A binder for this site has to cover a strip of exposed helix where nonpolar side chains lie among polar and charged ones, burying the former without stranding the latter away from water or a partner. The target is a four-helix bundle protein from a Planctomycetota bacterium, and the binder is a 75-residue minibinder. Nothing here has been assayed: the structures and all effects on binding are model predictions.

Target sequence: MRFEELRVWQEARKLVRDVHVALKHLRNDAGLGDQMRRAAISVVSNIAEGNDRGTSREFRQFLIIARGSCGELRAQLYVASDLGYLDEGRFTELTTQASVLSKMLSAFIASLTKQ

Starting binder: MDEVMSEYIAFAQQMEQQGKPPEEALRLFLEGLSKRATKEEMLRYYHVLRIAARAMGVSEEDFKRIFFEALGKAQ

The binder meets the target with its first and third helices. Each step applies one or more swaps to the binder and is compared with the baseline, the best design so far.

Step 1, Ala55Lys, is strongly disfavored by the calculation. The binder's Ala55, on helix 3, rests against target Glu11 and Met104, and with lysine there the model finds no reliable complex. Lysine could in principle pair with Glu11, but bringing a charge so close to nonpolar Met104 may cost more than the pairing returns.

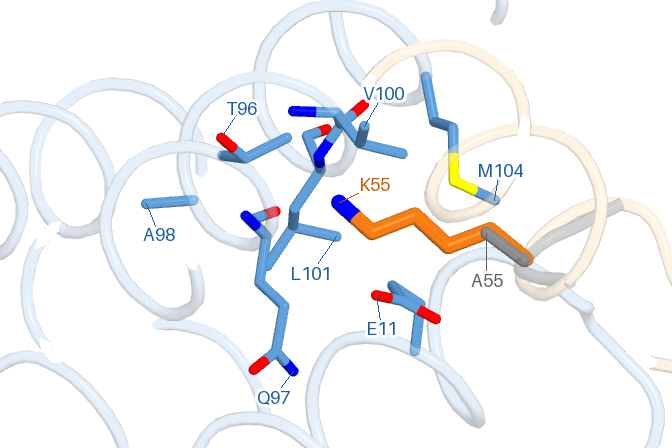
Ala55Lys laid onto the earlier pose near target Glu11, Val100 and Met104, with the old side chain gray, the new one orange and target residues blue. Only one of the repeated predictions is pictured each time, with dashes for its possible hydrogen bonds; only those that persist from model to model count as bonds in the text.

In step 2, Ser6Tyr, predicted binding is greatly improved. The serine on helix 1 only grazes target Lys103, whereas tyrosine lies against Lys103, Ser106 and Ala107, and the ring probably helps by covering this extra surface. Binder Met56 also gains packing against target Arg7. Tyr6 enters the baseline.

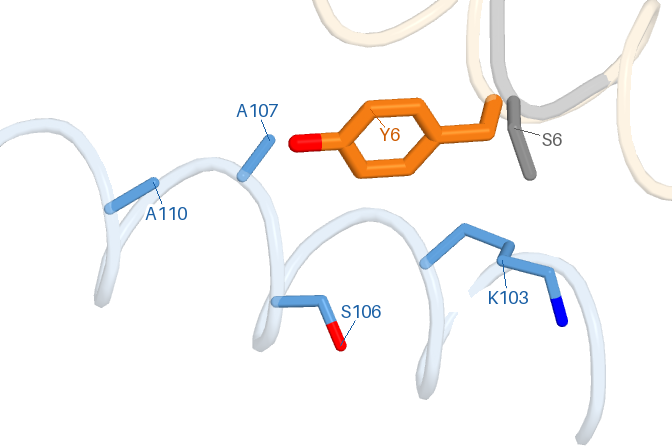
Ser6Tyr beside target Lys103, Ser106 and Ala107.

Step 3, Asp2Asn+Glu16Asp, ranks far worse. In the baseline, binder Asp2 lies against target Lys103, and binder Glu16 forms a salt bridge with target Arg7. One swap removes a charge and the other shortens an acid's reach. No dependable pose remains, and this step cannot divide the blame.

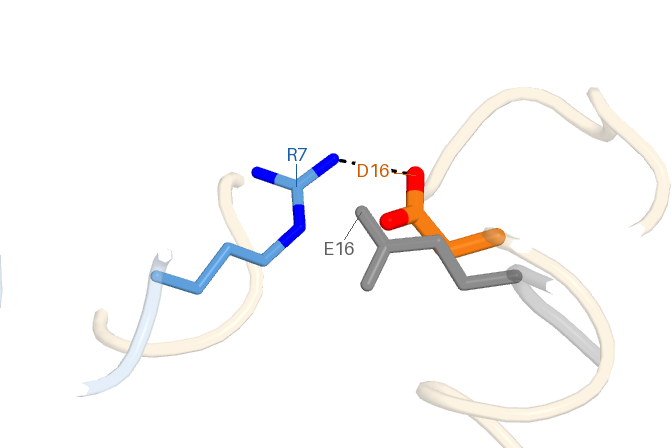
Glu16Asp beside target Arg7.

Step 4, His47Phe, is predicted to be deleterious. On helix 3, phenylalanine keeps the histidine's contact with target Thr96 and adds Thr92, but the salt bridge from binder Arg50 to target Glu93 disappears. A little packing on polar threonines seems a poor trade for that ion pair.

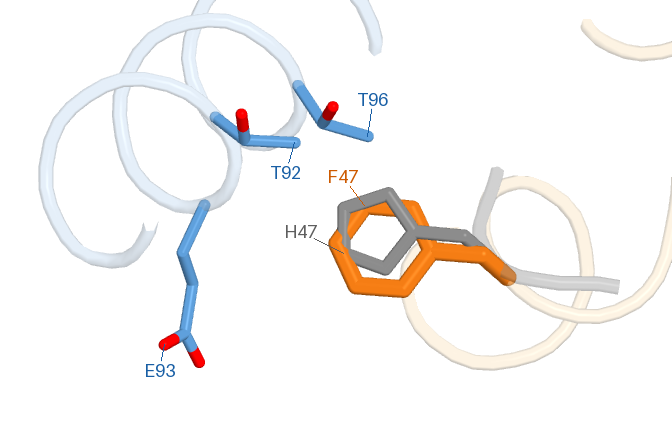
His47Phe near target Thr92, Glu93 and Thr96.

With Glu16Asp+Ala52Leu in step 5, the design is much less likely to bind, by the model, which cannot place it with confidence. Binder Ala52 sits directly on target Val100, where leucine may not fit. The shorter acid may also fall short of target Arg7, so either swap could be responsible.

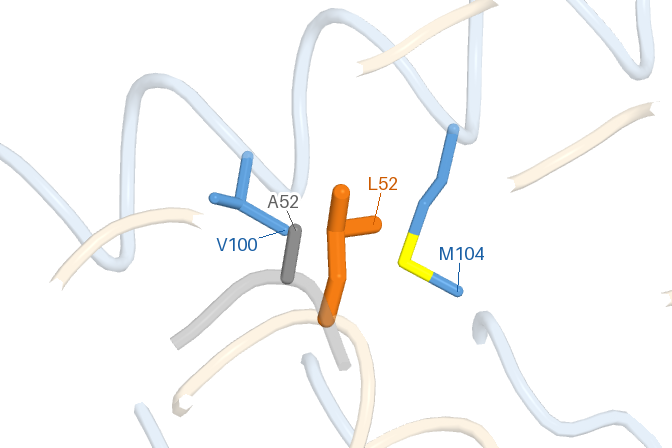
Ala52Leu near target Val100 and Met104.

Step 6 is Asp2Asn alone, and predicted binding is sharply reduced. Asparagine is about the size of aspartate, yet no credible complex forms, which points to the negative charge beside target Lys103 as the useful feature. This swap is enough to account for step 3.

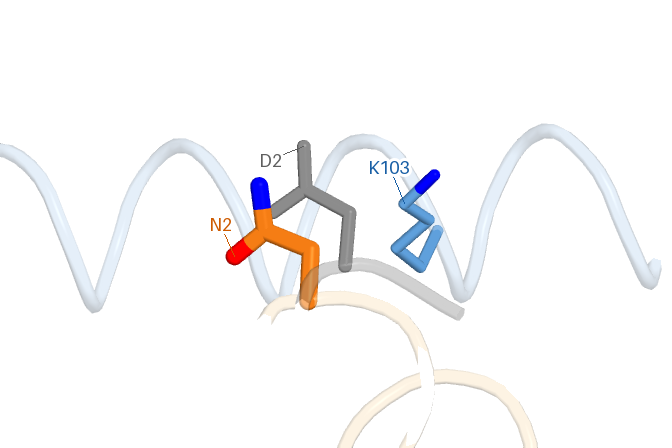
Asp2Asn beside target Lys103.

Step 7, Asp2Glu+Ile51Ser, ranks worse. The longer acid forms a salt bridge with target Lys103. On helix 3, however, isoleucine covers target Thr96, Gln97 and Val100, while serine only brushes Thr96 and Val100. Binder Arg50 loses target Glu93 and binder Ala52 loses Val100, suggesting that the helix sits less snugly.

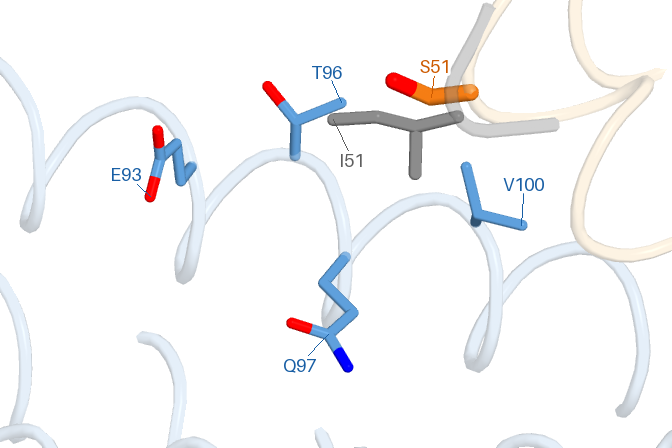
Ile51Ser near target Thr96, Gln97 and Val100.

Step 8, Arg54Asp, is heavily disfavored by the calculation. Binder Arg54 pairs with target Glu11 and lies along target Lys14 despite their like charge. Aspartate might suit Lys14, but it would also set acid against acid at Glu11, and the variant has no trustworthy pose.

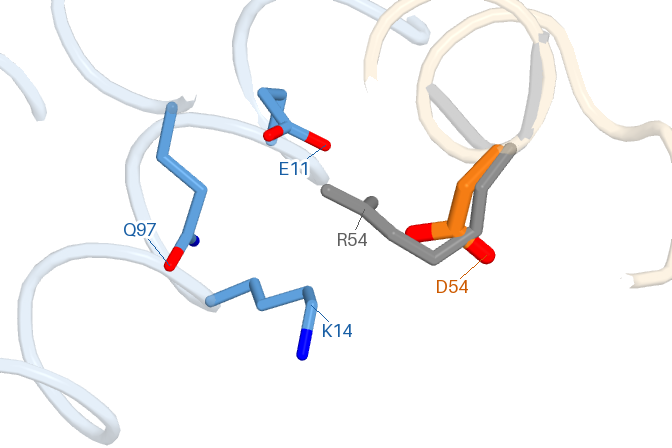
Arg54Asp laid onto the earlier pose near target Glu11, Lys14 and Gln97.

In step 9, Ile51Gly+Ala52Leu is predicted to be highly deleterious. Glycine removes the side chain covering target Thr96, Gln97 and Val100 and tends to weaken helices, while leucine adds bulk against Val100. The model settles on no complex, and the two effects cannot be separated.

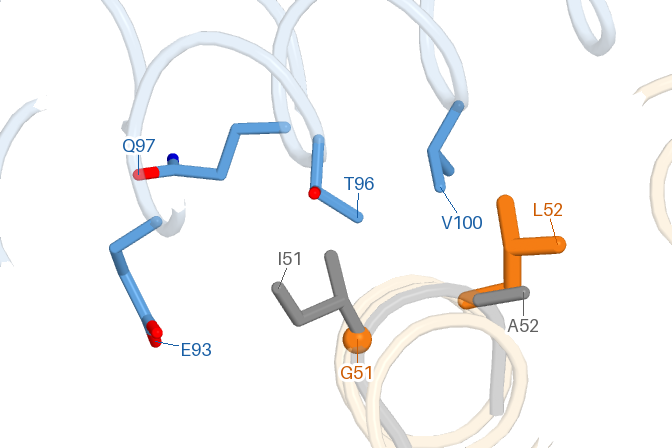
Ile51Gly+Ala52Leu laid onto the earlier pose near target Thr96, Gln97 and Val100.

Step 10, Ala55Phe+Met56Gln, ranks far worse. A rigid ring replaces the alanine facing target Glu11 and Met104, and a polar amide replaces the methionine lying on target Arg7 and Met104. Crowding or lost nonpolar contact could each explain why the pose becomes uncertain.

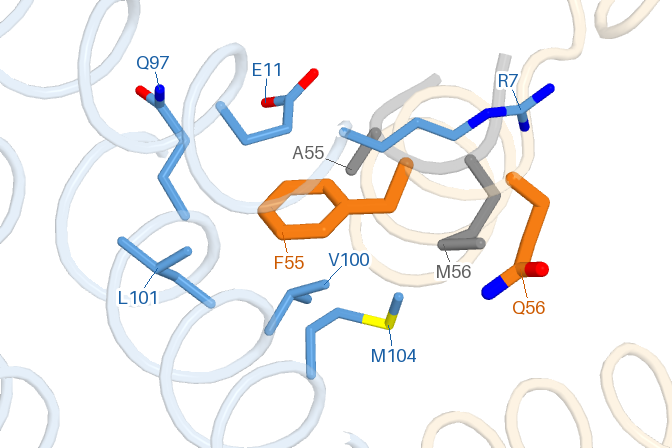
Ala55Phe+Met56Gln near target Arg7, Glu11 and Met104.

With Arg54Leu in step 11, predicted binding is greatly reduced. Leucine removes the like-charge approach to target Lys14 but cannot pair with Glu11, and again no firm pose emerges. Since both an acid and a neutral side chain fare badly, the arginine's long, positively charged side chain appears to matter.

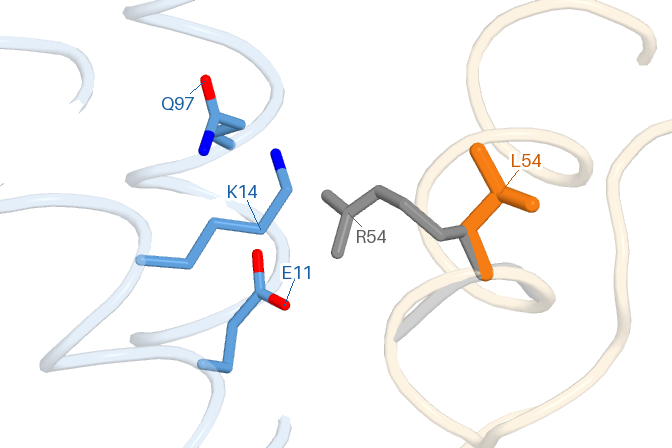
Arg54Leu near target Glu11, Lys14 and Gln97.

Step 12, Ile51Ser alone, makes the design far less likely to bind, by the model. The helix 3 contacts lost in step 7 are lost again, and binder Met5 also leaves target Ser99. The drop is larger than in step 7, suggesting that Glu2 and its salt bridge to target Lys103 cushion the damage there.

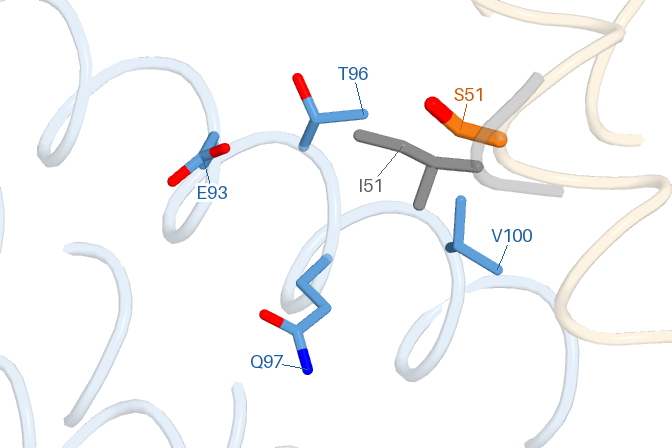
Ile51Ser near target Glu93, Thr96, Gln97 and Val100.

Step 13, Tyr6Ala+Gln13Phe, is favored by the calculation. Alanine retains only target Lys103, and binder Met56 loses its packing on target Arg7. Further along helix 1, a glutamine that skims target Met104, Ala107 and Phe108 gives way to a ring seated on Ala107, Phe108 and Ser111. Aromatic contact thus moves to a more nonpolar patch, though neither swap can be credited alone. Both are carried forward.

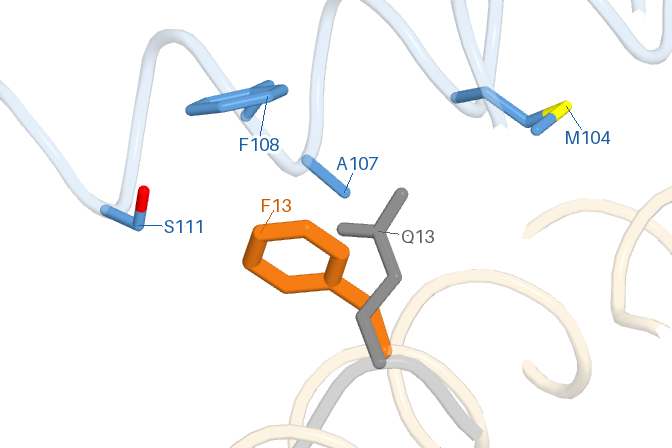
Gln13Phe near target Met104, Ala107, Phe108 and Ser111.

Step 14, Phe13Gln+Leu43Lys, is predicted to be roughly neutral. Glutamine keeps only target Ala107, and binder position 43 makes no lasting target contact with either side chain. The contacts do not explain why losing the ring costs so little. Either Lys43 compensates indirectly or Phe13 contributes less than its packing suggests. The baseline stays as it is.

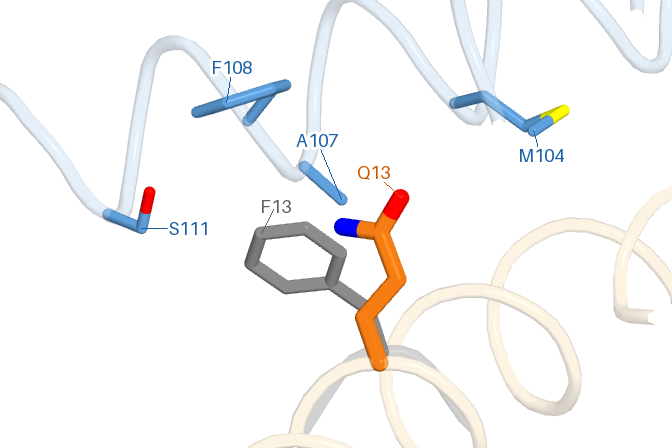
Phe13Gln near target Ala107, Phe108 and Ser111.

In step 15, Met5Leu+Ala55Met, predicted binding is improved. Leucine keeps target Val100 and Lys103 but gives up Ser99. Methionine adds target Gln97, Val100 and Leu101 to the alanine's Glu11 and Met104. Around it, binder Ile51 releases Val100, binder Met56 regains target Arg7, and binder Arg54 switches from target Glu11 to Glu93, away from the charge of Lys14. Being uncharged and flexible, methionine may fill this space as lysine and phenylalanine cannot, although the gain belongs to the pair. Both swaps join the baseline.

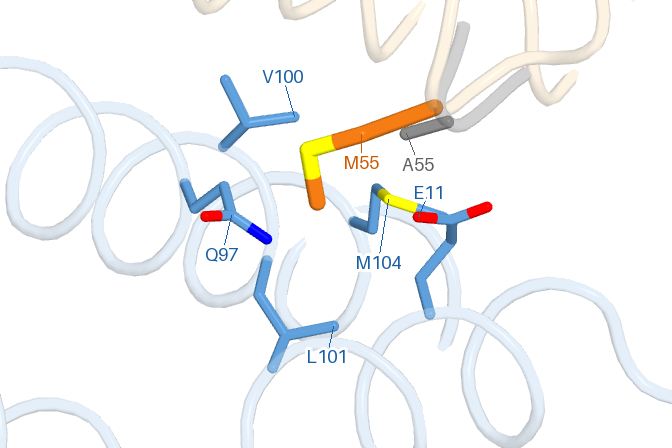
Ala55Met among target Glu11, Gln97, Val100, Leu101 and Met104.

Step 16, Glu16Ala+Gly57Glu, ranks far worse. Alanine drops the salt bridge to target Arg7, and the new glutamate, in the loop after helix 3, forms one in its place. Binder Phe13 shifts from target Phe108 and Ser111 to Met104, and binder Ile51 loses target Gln97. The bridge may be needed specifically to hold helix 1, or the loop may depend on glycine's flexibility.

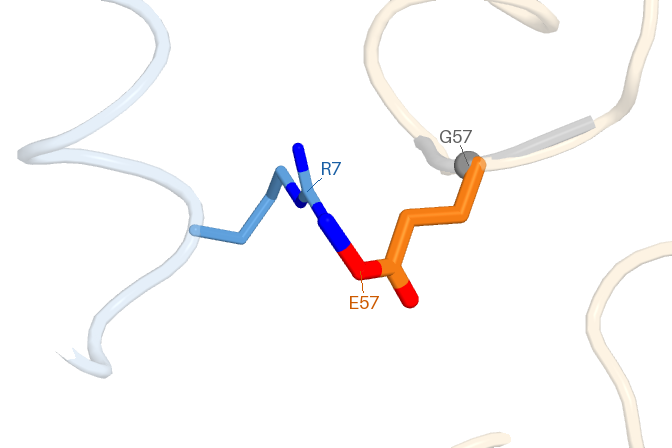
Gly57Glu beside target Arg7.

Step 17, Ile51Tyr, is predicted to be strongly deleterious. Isoleucine here lies on target Glu93, Thr96 and Gln97, and tyrosine trades Glu93 for Val100. Binder Arg50 and Arg54 both lose their salt bridges to Glu93, and binder Phe13 loses target Ser111. The ring probably displaces its neighbors, so this position seems sensitive to too much bulk as well as too little.

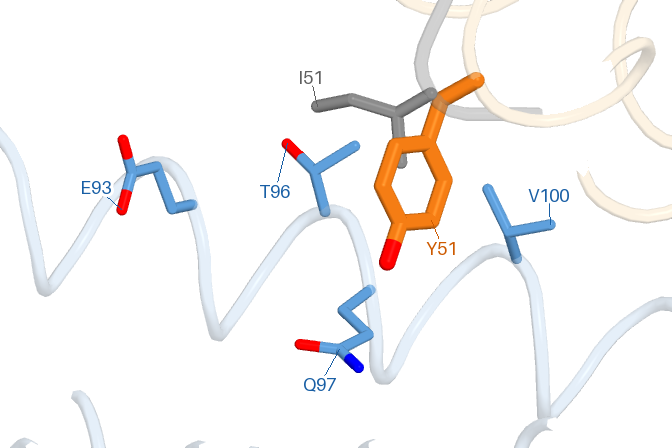
Ile51Tyr near target Glu93, Thr96, Gln97 and Val100.

The best design is the one from step 15, which differs from the start by Met5Leu+Ser6Ala+Gln13Phe+Ala55Met. It ranks far better than the starting binder, and its interface is predicted with confidence.

Final binder: MDEVLAEYIAFAFQMEQQGKPPEEALRLFLEGLSKRATKEEMLRYYHVLRIAARMMGVSEEDFKRIFFEALGKAQ

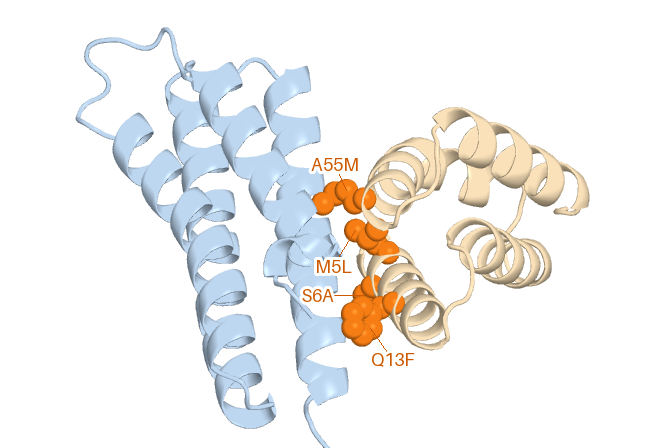
The final complex, with the target pale blue, the binder pale orange and side chains that differ from the start as orange spheres.

The predictions favor a nonpolar center over target Val100, Leu101 and Met104, supplied by binder Leu5, Ile9, Ala52, Met55 and Met56. Position 55 does best in the design with a flexible, uncharged side chain, and position 51 with a medium-sized, branched one over target Thr96 and Gln97. A ring at binder position 6 or 13 can extend helix 1's coverage to target Ala107, though the top-ranking designs do without Tyr6 and the value of Phe13 is uncertain.

Around that center, the model favors complementary charges: an acid at binder position 2 for target Lys103, glutamate at 16 for target Arg7, and arginines at 50 and 54 for target Glu93. It disfavors neutralizing position 2, replacing Arg54, putting lysine at 55, and swaps at 47 or 51 that break the pairing with Glu93. Leucine at 52, phenylalanine at 55, glutamine at 56, glutamate at 57 and shorter side chains at 16 also warrant caution, although each appears only alongside another swap.